# A nanobody against an ABM domain-containing protein

## The covered surface

The nanobody covers a mostly helical face of an ABM domain-containing protein from Pseudomonadota, along with the edge of a neighbouring strand. The surface mixes charged and hydrophobic side chains. All structures and binding effects here are computed predictions, not experimental findings.

Target: MYVVTVEFVIKPSHLVAFLDAILENAESSLKEEPDCVHFDVCQSHEQPTHFFLYELYNSEMAFQEHLESKHYLEFIQTVGDWVESKEVKVWQRC

Starting nanobody: DVQLVESGGGLVQPGGSLRLSCAASESIFGGGEMAWYRQGPGEQRELVAVISLLGSTNYADSVKGRFTISRDNAKNMVYLLMSNLRPEDTAVYYCNRFASKPWGQGTQVTVSS

In silico complex, binder last:
């Protein structure tokens, strides 16, 4: 399993809108991508502007297909002005 | 470590065209999506266009049908072809890996009759 973790830092004024958008992206990824196995969205308890995503894909190619998808690119465009930072890490599930 | 250099801006009449270029270091360019942003006078920076590693694109509604983002992965270059320019397109344009620091100096585009 190909594991992807994402950390977002979001402008405080756009937290509700970002949450709506990322939840829509997560739902679309699970519904439209057969090889997207899991997609959790977490918000930090201590820093509400910080989000953590835990994503599972069947392969690196499956993650690459996610990054090329229309729903992903639309999500990126929607939130682009609200994001202060984004950090992506990739892992292999043991 | 030189990360980003935007170029190709200038003064153009309404309805004109410009092509912006962005040279990025391989460490920035090779990892994912690249984007063009703009910041108009007194405005916040806004996302204009995004392009995935393999060439899928998305655009802000205000520029759809007029702007084209492209990339050359062999040269670590991103481009923005701007057509049918309007005074509202006047801004400093920045390229970047989505939401990454640091930002370059940008390139000024001025659309004025």
């Amino acid at each position: 399993m190909y594991v992807v973790t994402v950390e977002f830092v979001i402008k405080p004024s756009h937290l509700v809108a970002f949450l709506d958008a990322i939840l829509e992206n997560a739902e679309s990824s699970l519904k439209e991508e057969p090889d997207c196995v899991h997609f959790d969205v977490c918000q930090s308890h201590e820093q509400p502007t910080h989000f953590f995503l835990y994503e599972l894909y069947n392969s690196e190619m499956a993650f690459q297909e996610h990054l090329e998808s229309k729903h992903y690119l639309e999500f990126i465009q929607t939130v682009g002005d609200w994001v202060e930072s984004k950090e992506v890490k990739v892992w292999q599930r043991c | 470590d030189v990360q980003l250099v935007e170029s190709g801006g200038g003064l153009v009449q309404p309805g004109g065209s410009l092509r912006l270029s962005c040279a990025a270091s391989e460490s920035i360019f090779g990892g994912g999506e690249m984007a063009w942003y703009r910041q108009g006078p007194g405005e916040q920076r806004e996302l204009v266009a995004v392009i995935s590693l393999l060439g899928s694109t998305n655009y802000a509604d205000s520029v759809k049908g007029r702007f084209t983002i492209s990339r050359d992965n062999a040269k670590n270059m991103v481009y923005l072809l701007m057509s049918n320019l309007r005074p509202e397109d006047t801004a400093v344009y920045y390229c970047n890996r989505f939401a990454s620091k640091p930002w370059g100096q940008g390139t000024q585009v001025t659309v004025s009759s």

Numbering is sequential along each chain, with no antibody scheme. Initially, binder CDR2 meets target E68 and L73, binder F98 in CDR3 rests on target I76 and V83, and binder E33 in CDR1 bonds to target Y72 and K86. Every mutation is in the binder, and each variant is built on and compared with the template, the best design so far.

## CDR2 and CDR3 across the site

Problem: Would N58H+F98L+A99S help or hurt the interaction?

Solution: Hurt it badly, by prediction. In the template, N58 lies against target L73, E74 and Q77, F98 covers target I76, G80, V83 and K86, and A99 grazes the strand. The variant cannot be placed reliably, so its contacts are unknown.

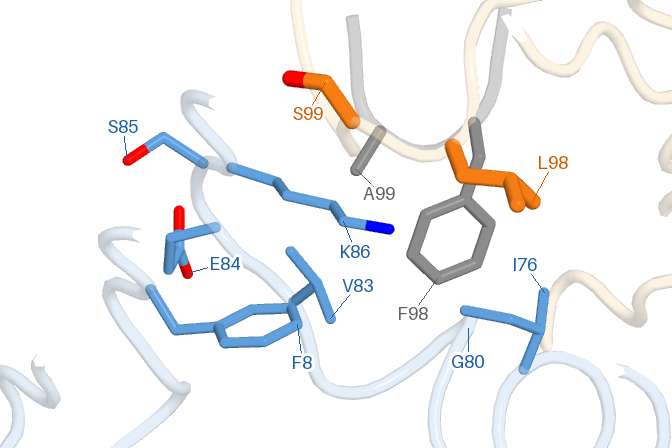
F98L+A99S near target I76, V83 and K86, with old side chains gray, new ones orange and target residues blue. Here and below, any dashes link polar atoms that lie close in one sampled model; the text goes by what most predictions agree on, which may be fewer bonds.

Problem: Does G55R improve recognition of the target?

Solution: No, predicted recognition worsens sharply. G55 in CDR2 only brushes target E68, and the variant finds no dependable pose. The loop may need glycine's backbone freedom.

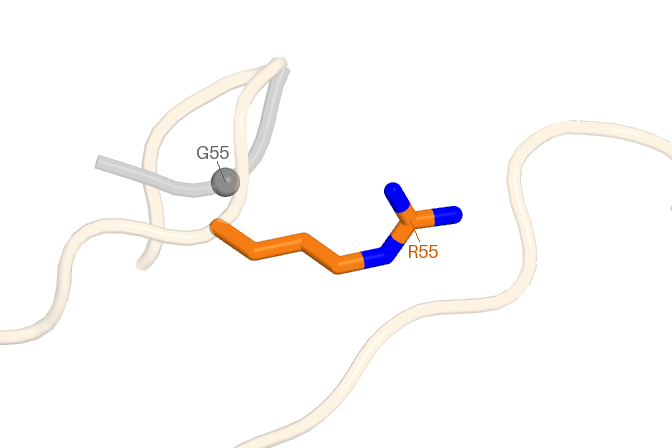
G55R, with no target residue close enough to draw.

Problem: Briefly: S52F+L53I+Y59N and binding?

Solution: A large predicted loss. Of these CDR2 residues, only S52 makes a firm contact, a hydrogen bond to target E68. Phenylalanine cannot make that bond and may crowd the helix, but the pose is uncertain and no mutation is isolated.

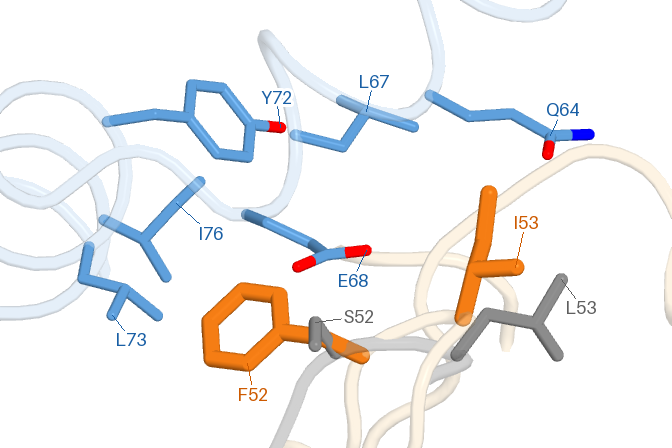
S52F+L53I near target L67, E68 and L73.

Problem: Would G55Y+T57Q help or hurt?

Solution: Hurt, and heavily, in the model. G55 and T57 only skim target E68 and L73, respectively, yet no convincing complex emerges. A second setback without G55 fits a need for glycine, though T57Q may contribute.

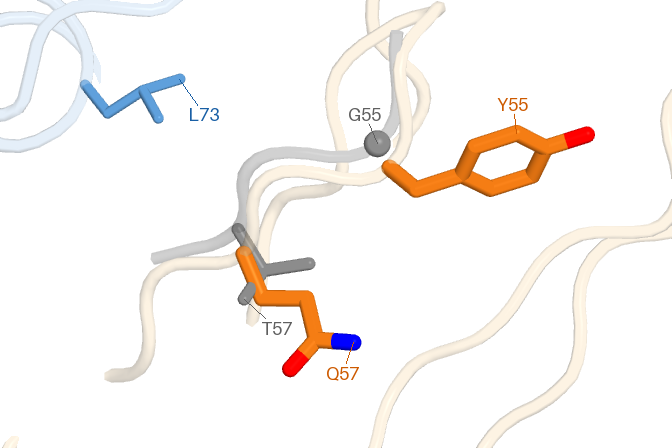
G55Y+T57Q near target L73.

Problem: Does L53F improve recognition?

Solution: No, it is predicted to worsen. L53 makes only glancing contact with target Q64 and E68, and the variant's placement is unreliable. A large aromatic ring may fit poorly here.

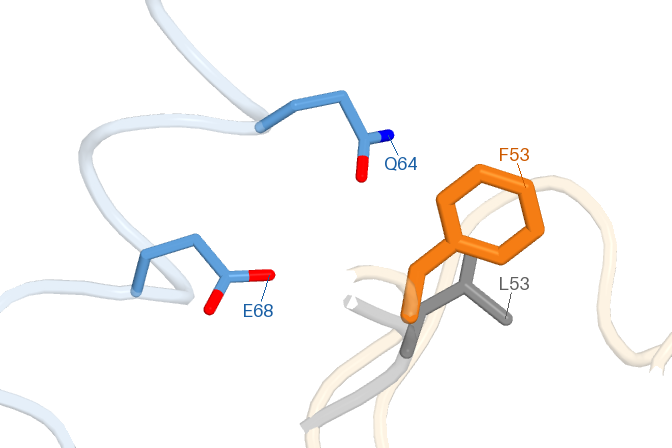
L53F near target Q64 and E68.

Problem: Briefly: S56K+F98V and binding?

Solution: Greatly impaired, by prediction. S56 in CDR2 hydrogen-bonds to both the side chain and backbone of target E68, while F98 covers the patch around target I76. Long lysine or small valine could disturb these fits, but no trustworthy pose shows how.

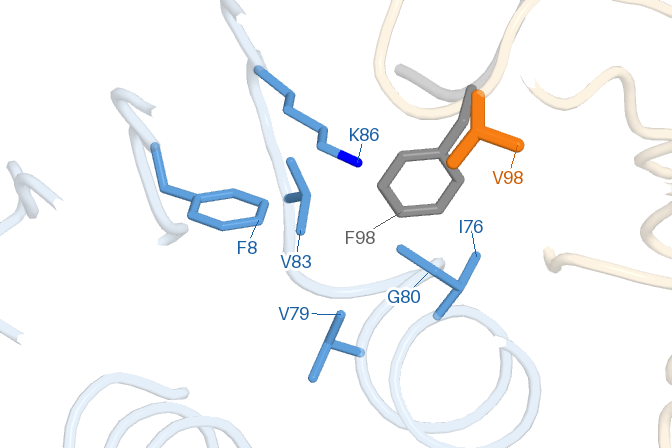
F98V overlaid on the template's pose, near target I76, V83 and K86.

Problem: Would S52A+L54R+F98I help or hurt?

Solution: Help greatly, by prediction, and this becomes the template. A52 trades serine's hydrogen bond for packing against target E68 and L73. R54 keeps leucine's packing and backbone bond to target E68 and adds a salt bridge to target E65. I98 touches target I76 and K86, fewer residues than phenylalanine did.

Binder L53 also gains a backbone bond to target E68, while framework L47 loses target I76. Positive charge plausibly suits the acidic helix, but the three mutations share the credit.

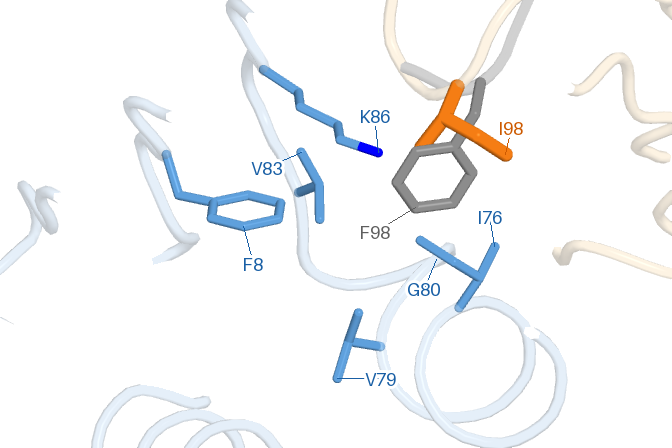
F98I near target I76, V83 and K86.

## Around the acidic helix

Problem: Does V50L+R54N improve recognition?

Solution: No, modelled recognition falls steeply, with no credible pose. V50 in CDR2 sits against target L73 and I76, where leucine may be too large. Neutral asparagine cannot reproduce the R54 salt bridge to target E65.

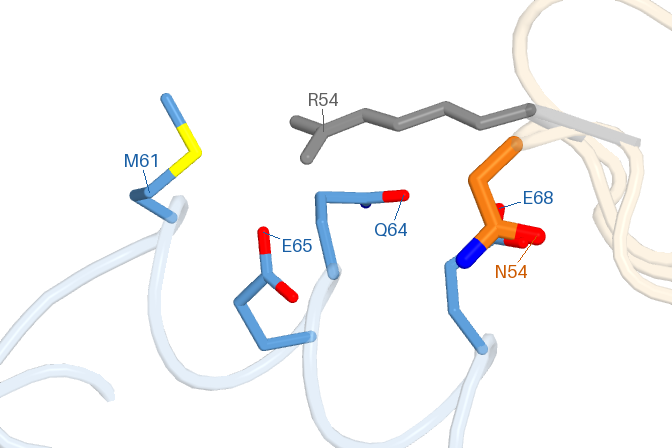
R54N overlaid on the template's pose, near target E65 and E68.

Problem: Briefly: S56M and binding?

Solution: It impairs predicted binding. Methionine keeps the packing and a backbone bond to target E68 and reaches target L73, but loses serine's two side-chain hydrogen bonds. The extra hydrophobic contact apparently does not repay them.

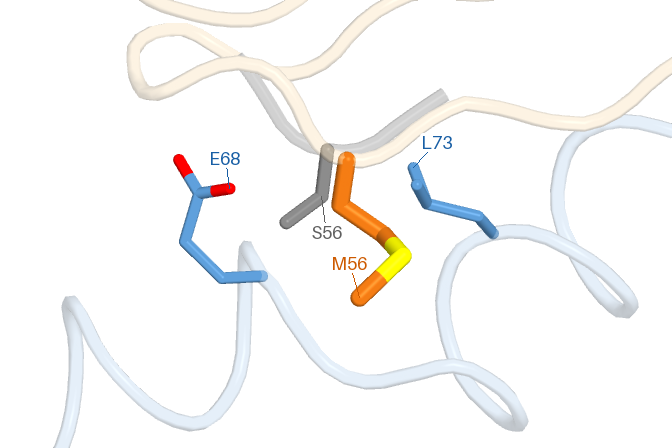
S56M near target E68 and L73.

Problem: Would S56N+A99G help or hurt?

Solution: Help, in the model, and both mutations are carried forward. The N56 amide preserves hydrogen bonds to the side chain and backbone of target E68, although serine's packing and the bond from the binder backbone disappear. G99 gives up alanine's packing on target V83, which binder I98 now takes over. Glycine may let CDR3 settle differently, but neither mutation is tested alone.

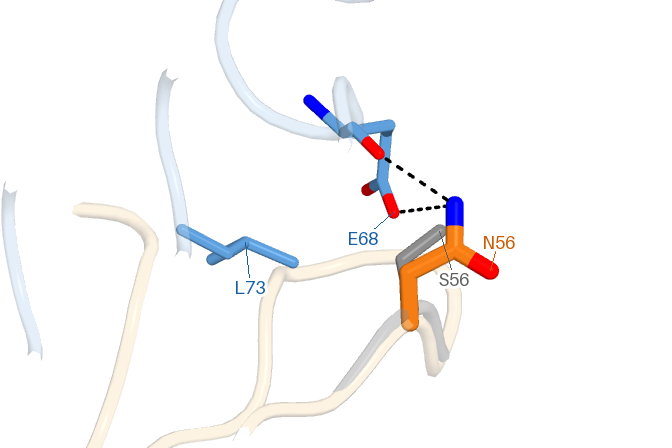
S56N near target E68 and L73.

Problem: Does L53R+G99A+K101S improve recognition?

Solution: No, computed recognition worsens. R53 keeps leucine's backbone bond to target E68 without adding a salt bridge. S101 in CDR3 loses lysine's faint contact with target E84. A99 reclaims target V83 while binder I98 loses it, suggesting that the two compete.

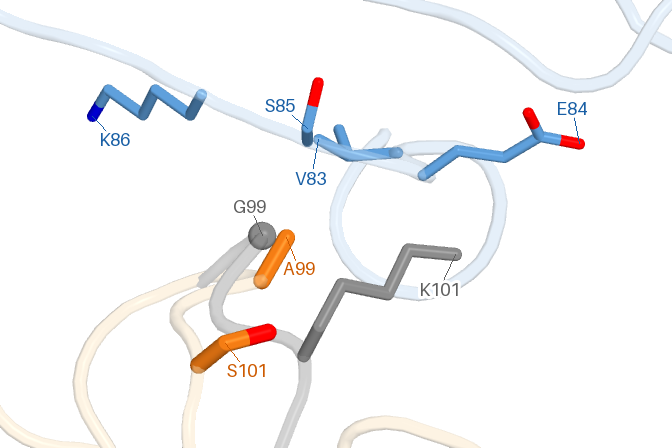
G99A+K101S near target V83, E84 and K86.

Problem: Briefly: R54N+Y59H and binding?

Solution: A large predicted drop. In this template R54 forms salt bridges with target E65 and E68, whereas N54 manages only a hydrogen bond and packing with the latter. H59, like tyrosine, just grazes target Q77. Binder V50 and A52 lose target L73, and A52 also loses target E68. The missing charge is the likelier cause.

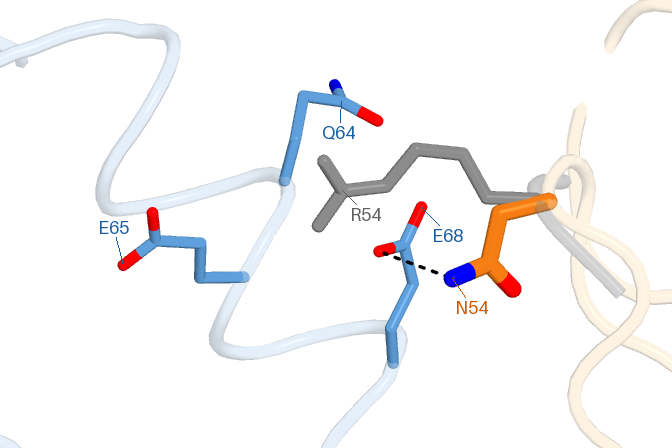
R54N near target Q64, E65 and E68.

## Along the CDR2 hairpin

Problem: Would T57R+Y59F help or hurt?

Solution: Neither, really, by prediction, so the template stays. Before and after, position 57 only skims target L73 and position 59 target Q77. Binder V50 loses its packing on target L73 at little apparent cost.

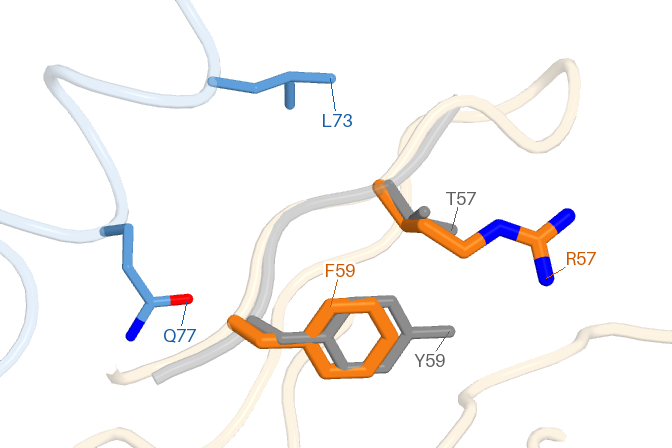
T57R+Y59F near target L73 and Q77.

Problem: Does L53P improve recognition?

Solution: Yes, predicted recognition improves, making this the template. Proline has no backbone NH and loses leucine's bond to target E68, but packs against target L67. Binder N56 exchanges its bond to the side chain of target E68 for packing and a bond from its own backbone. The compact, rigid ring may hold the loop in a favorable shape.

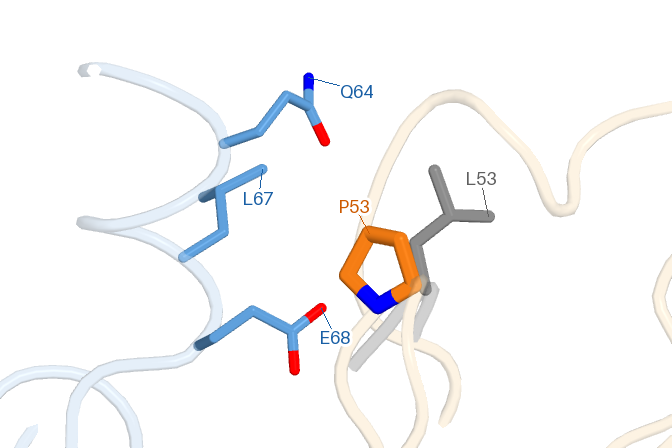
L53P near target Q64, L67 and E68.

Problem: Briefly: N58G and binding?

Solution: Weaker binding is expected. Asparagine rests against target L73 and Q77, while glycine hardly reaches even the latter. The lost packing probably explains the decline.

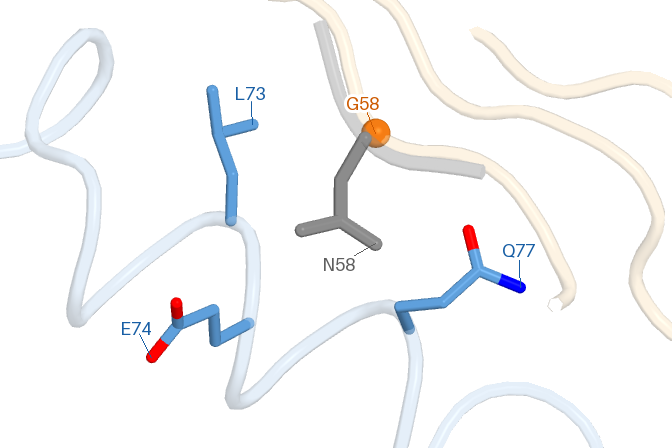
N58G near target L73, E74 and Q77.

Problem: Would R54M+N58E+I98D help or hurt?

Solution: Hurt, by prediction. M54 keeps the packing and backbone bond to target E68 but loses both salt bridges. E58 retains target L73 and Q77 and adds target E74, a like charge. D98 leaves target I76 and V83 for a backbone bond to target K86 and packing on target V88.

Elsewhere, binder G30 and Q44 gain hydrogen bonds to target Q64 and K11, respectively, binder E46 nears the similarly charged target D81, and binder V50 loses target I76. The new bonds seem not to offset poorer charge matching and hydrophobic cover.

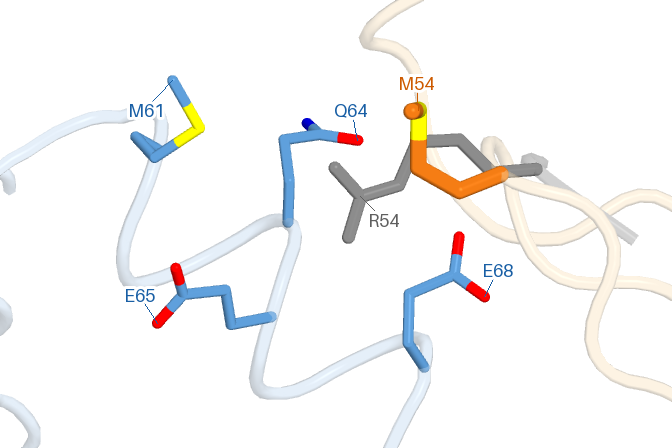
R54M near target E65 and E68.

Problem: Does R54K+T57F improve recognition?

Solution: No; predicted recognition is about the same, and the template stays. K54 loses the salt bridge to target E68 but keeps the packing and backbone bond there, plus the bridge to target E65. F57, like threonine, only brushes target L73. Either positive residue appears to serve at 54.

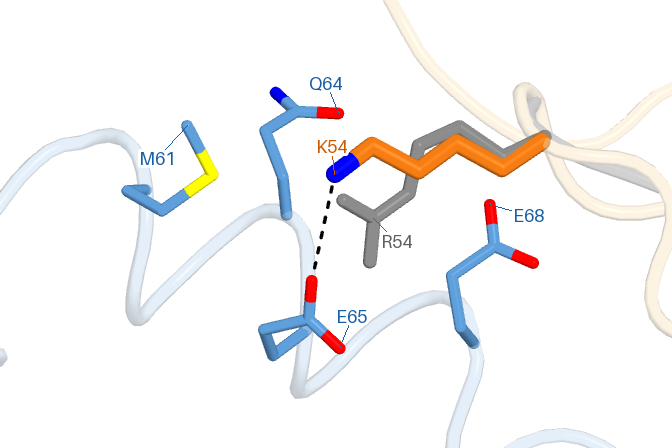
R54K near target E65 and E68.

## The whole interface

The best design carries S52A+L53P+L54R+S56N+F98I+A99G. It has a confidently modelled interface and is predicted to bind far better than the start.

Final nanobody: DVQLVESGGGLVQPGGSLRLSCAASESIFGGGEMAWYRQGPGEQRELVAVIAPRGNTNYADSVKGRFTISRDNAKNMVYLLMSNLRPEDTAVYYCNRIGSKPWGQGTQVTVSS

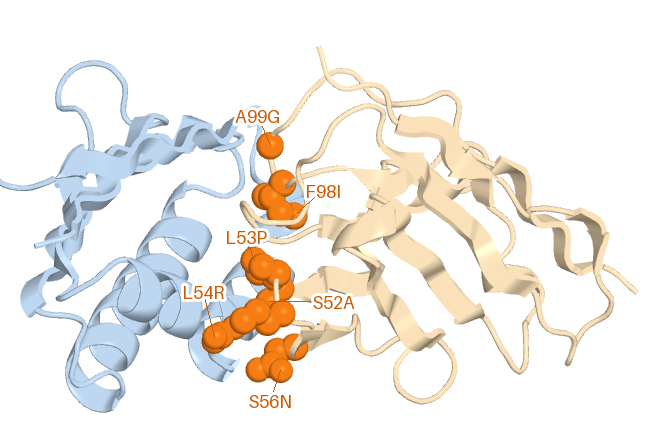
The final complex, with the target pale blue, the binder pale orange and side chains that differ from the start as orange spheres.

## What the target wants

At the acidic helix, the predictions favor arginine or lysine at binder position 54, facing target E65 and E68. They also favor a small hydrogen-bonding residue at 56 and proline at 53, against target L67.

The hydrophobic patch of target L73, I76 and V83 suits modest nonpolar side chains: binder V50, A52 and I98. Binder position 58 needs a side chain that reaches target L73 and Q77. Glycine at 99 may make room for I98, while 57 and 59 tolerate some change. Binder E33, bonded to target Y72 and K86, and binder L47, whose backbone bonds to target Q77 and D81, also support the interface but are never varied.

The clearest things to avoid are phenylalanine at 53, arginine in place of G55, methionine at 56 and glycine at 58. Removing the charge at 54, adding bulk at 50 or 52, and placing an acid at 98 also look unfavorable, though that evidence comes only from combined mutations.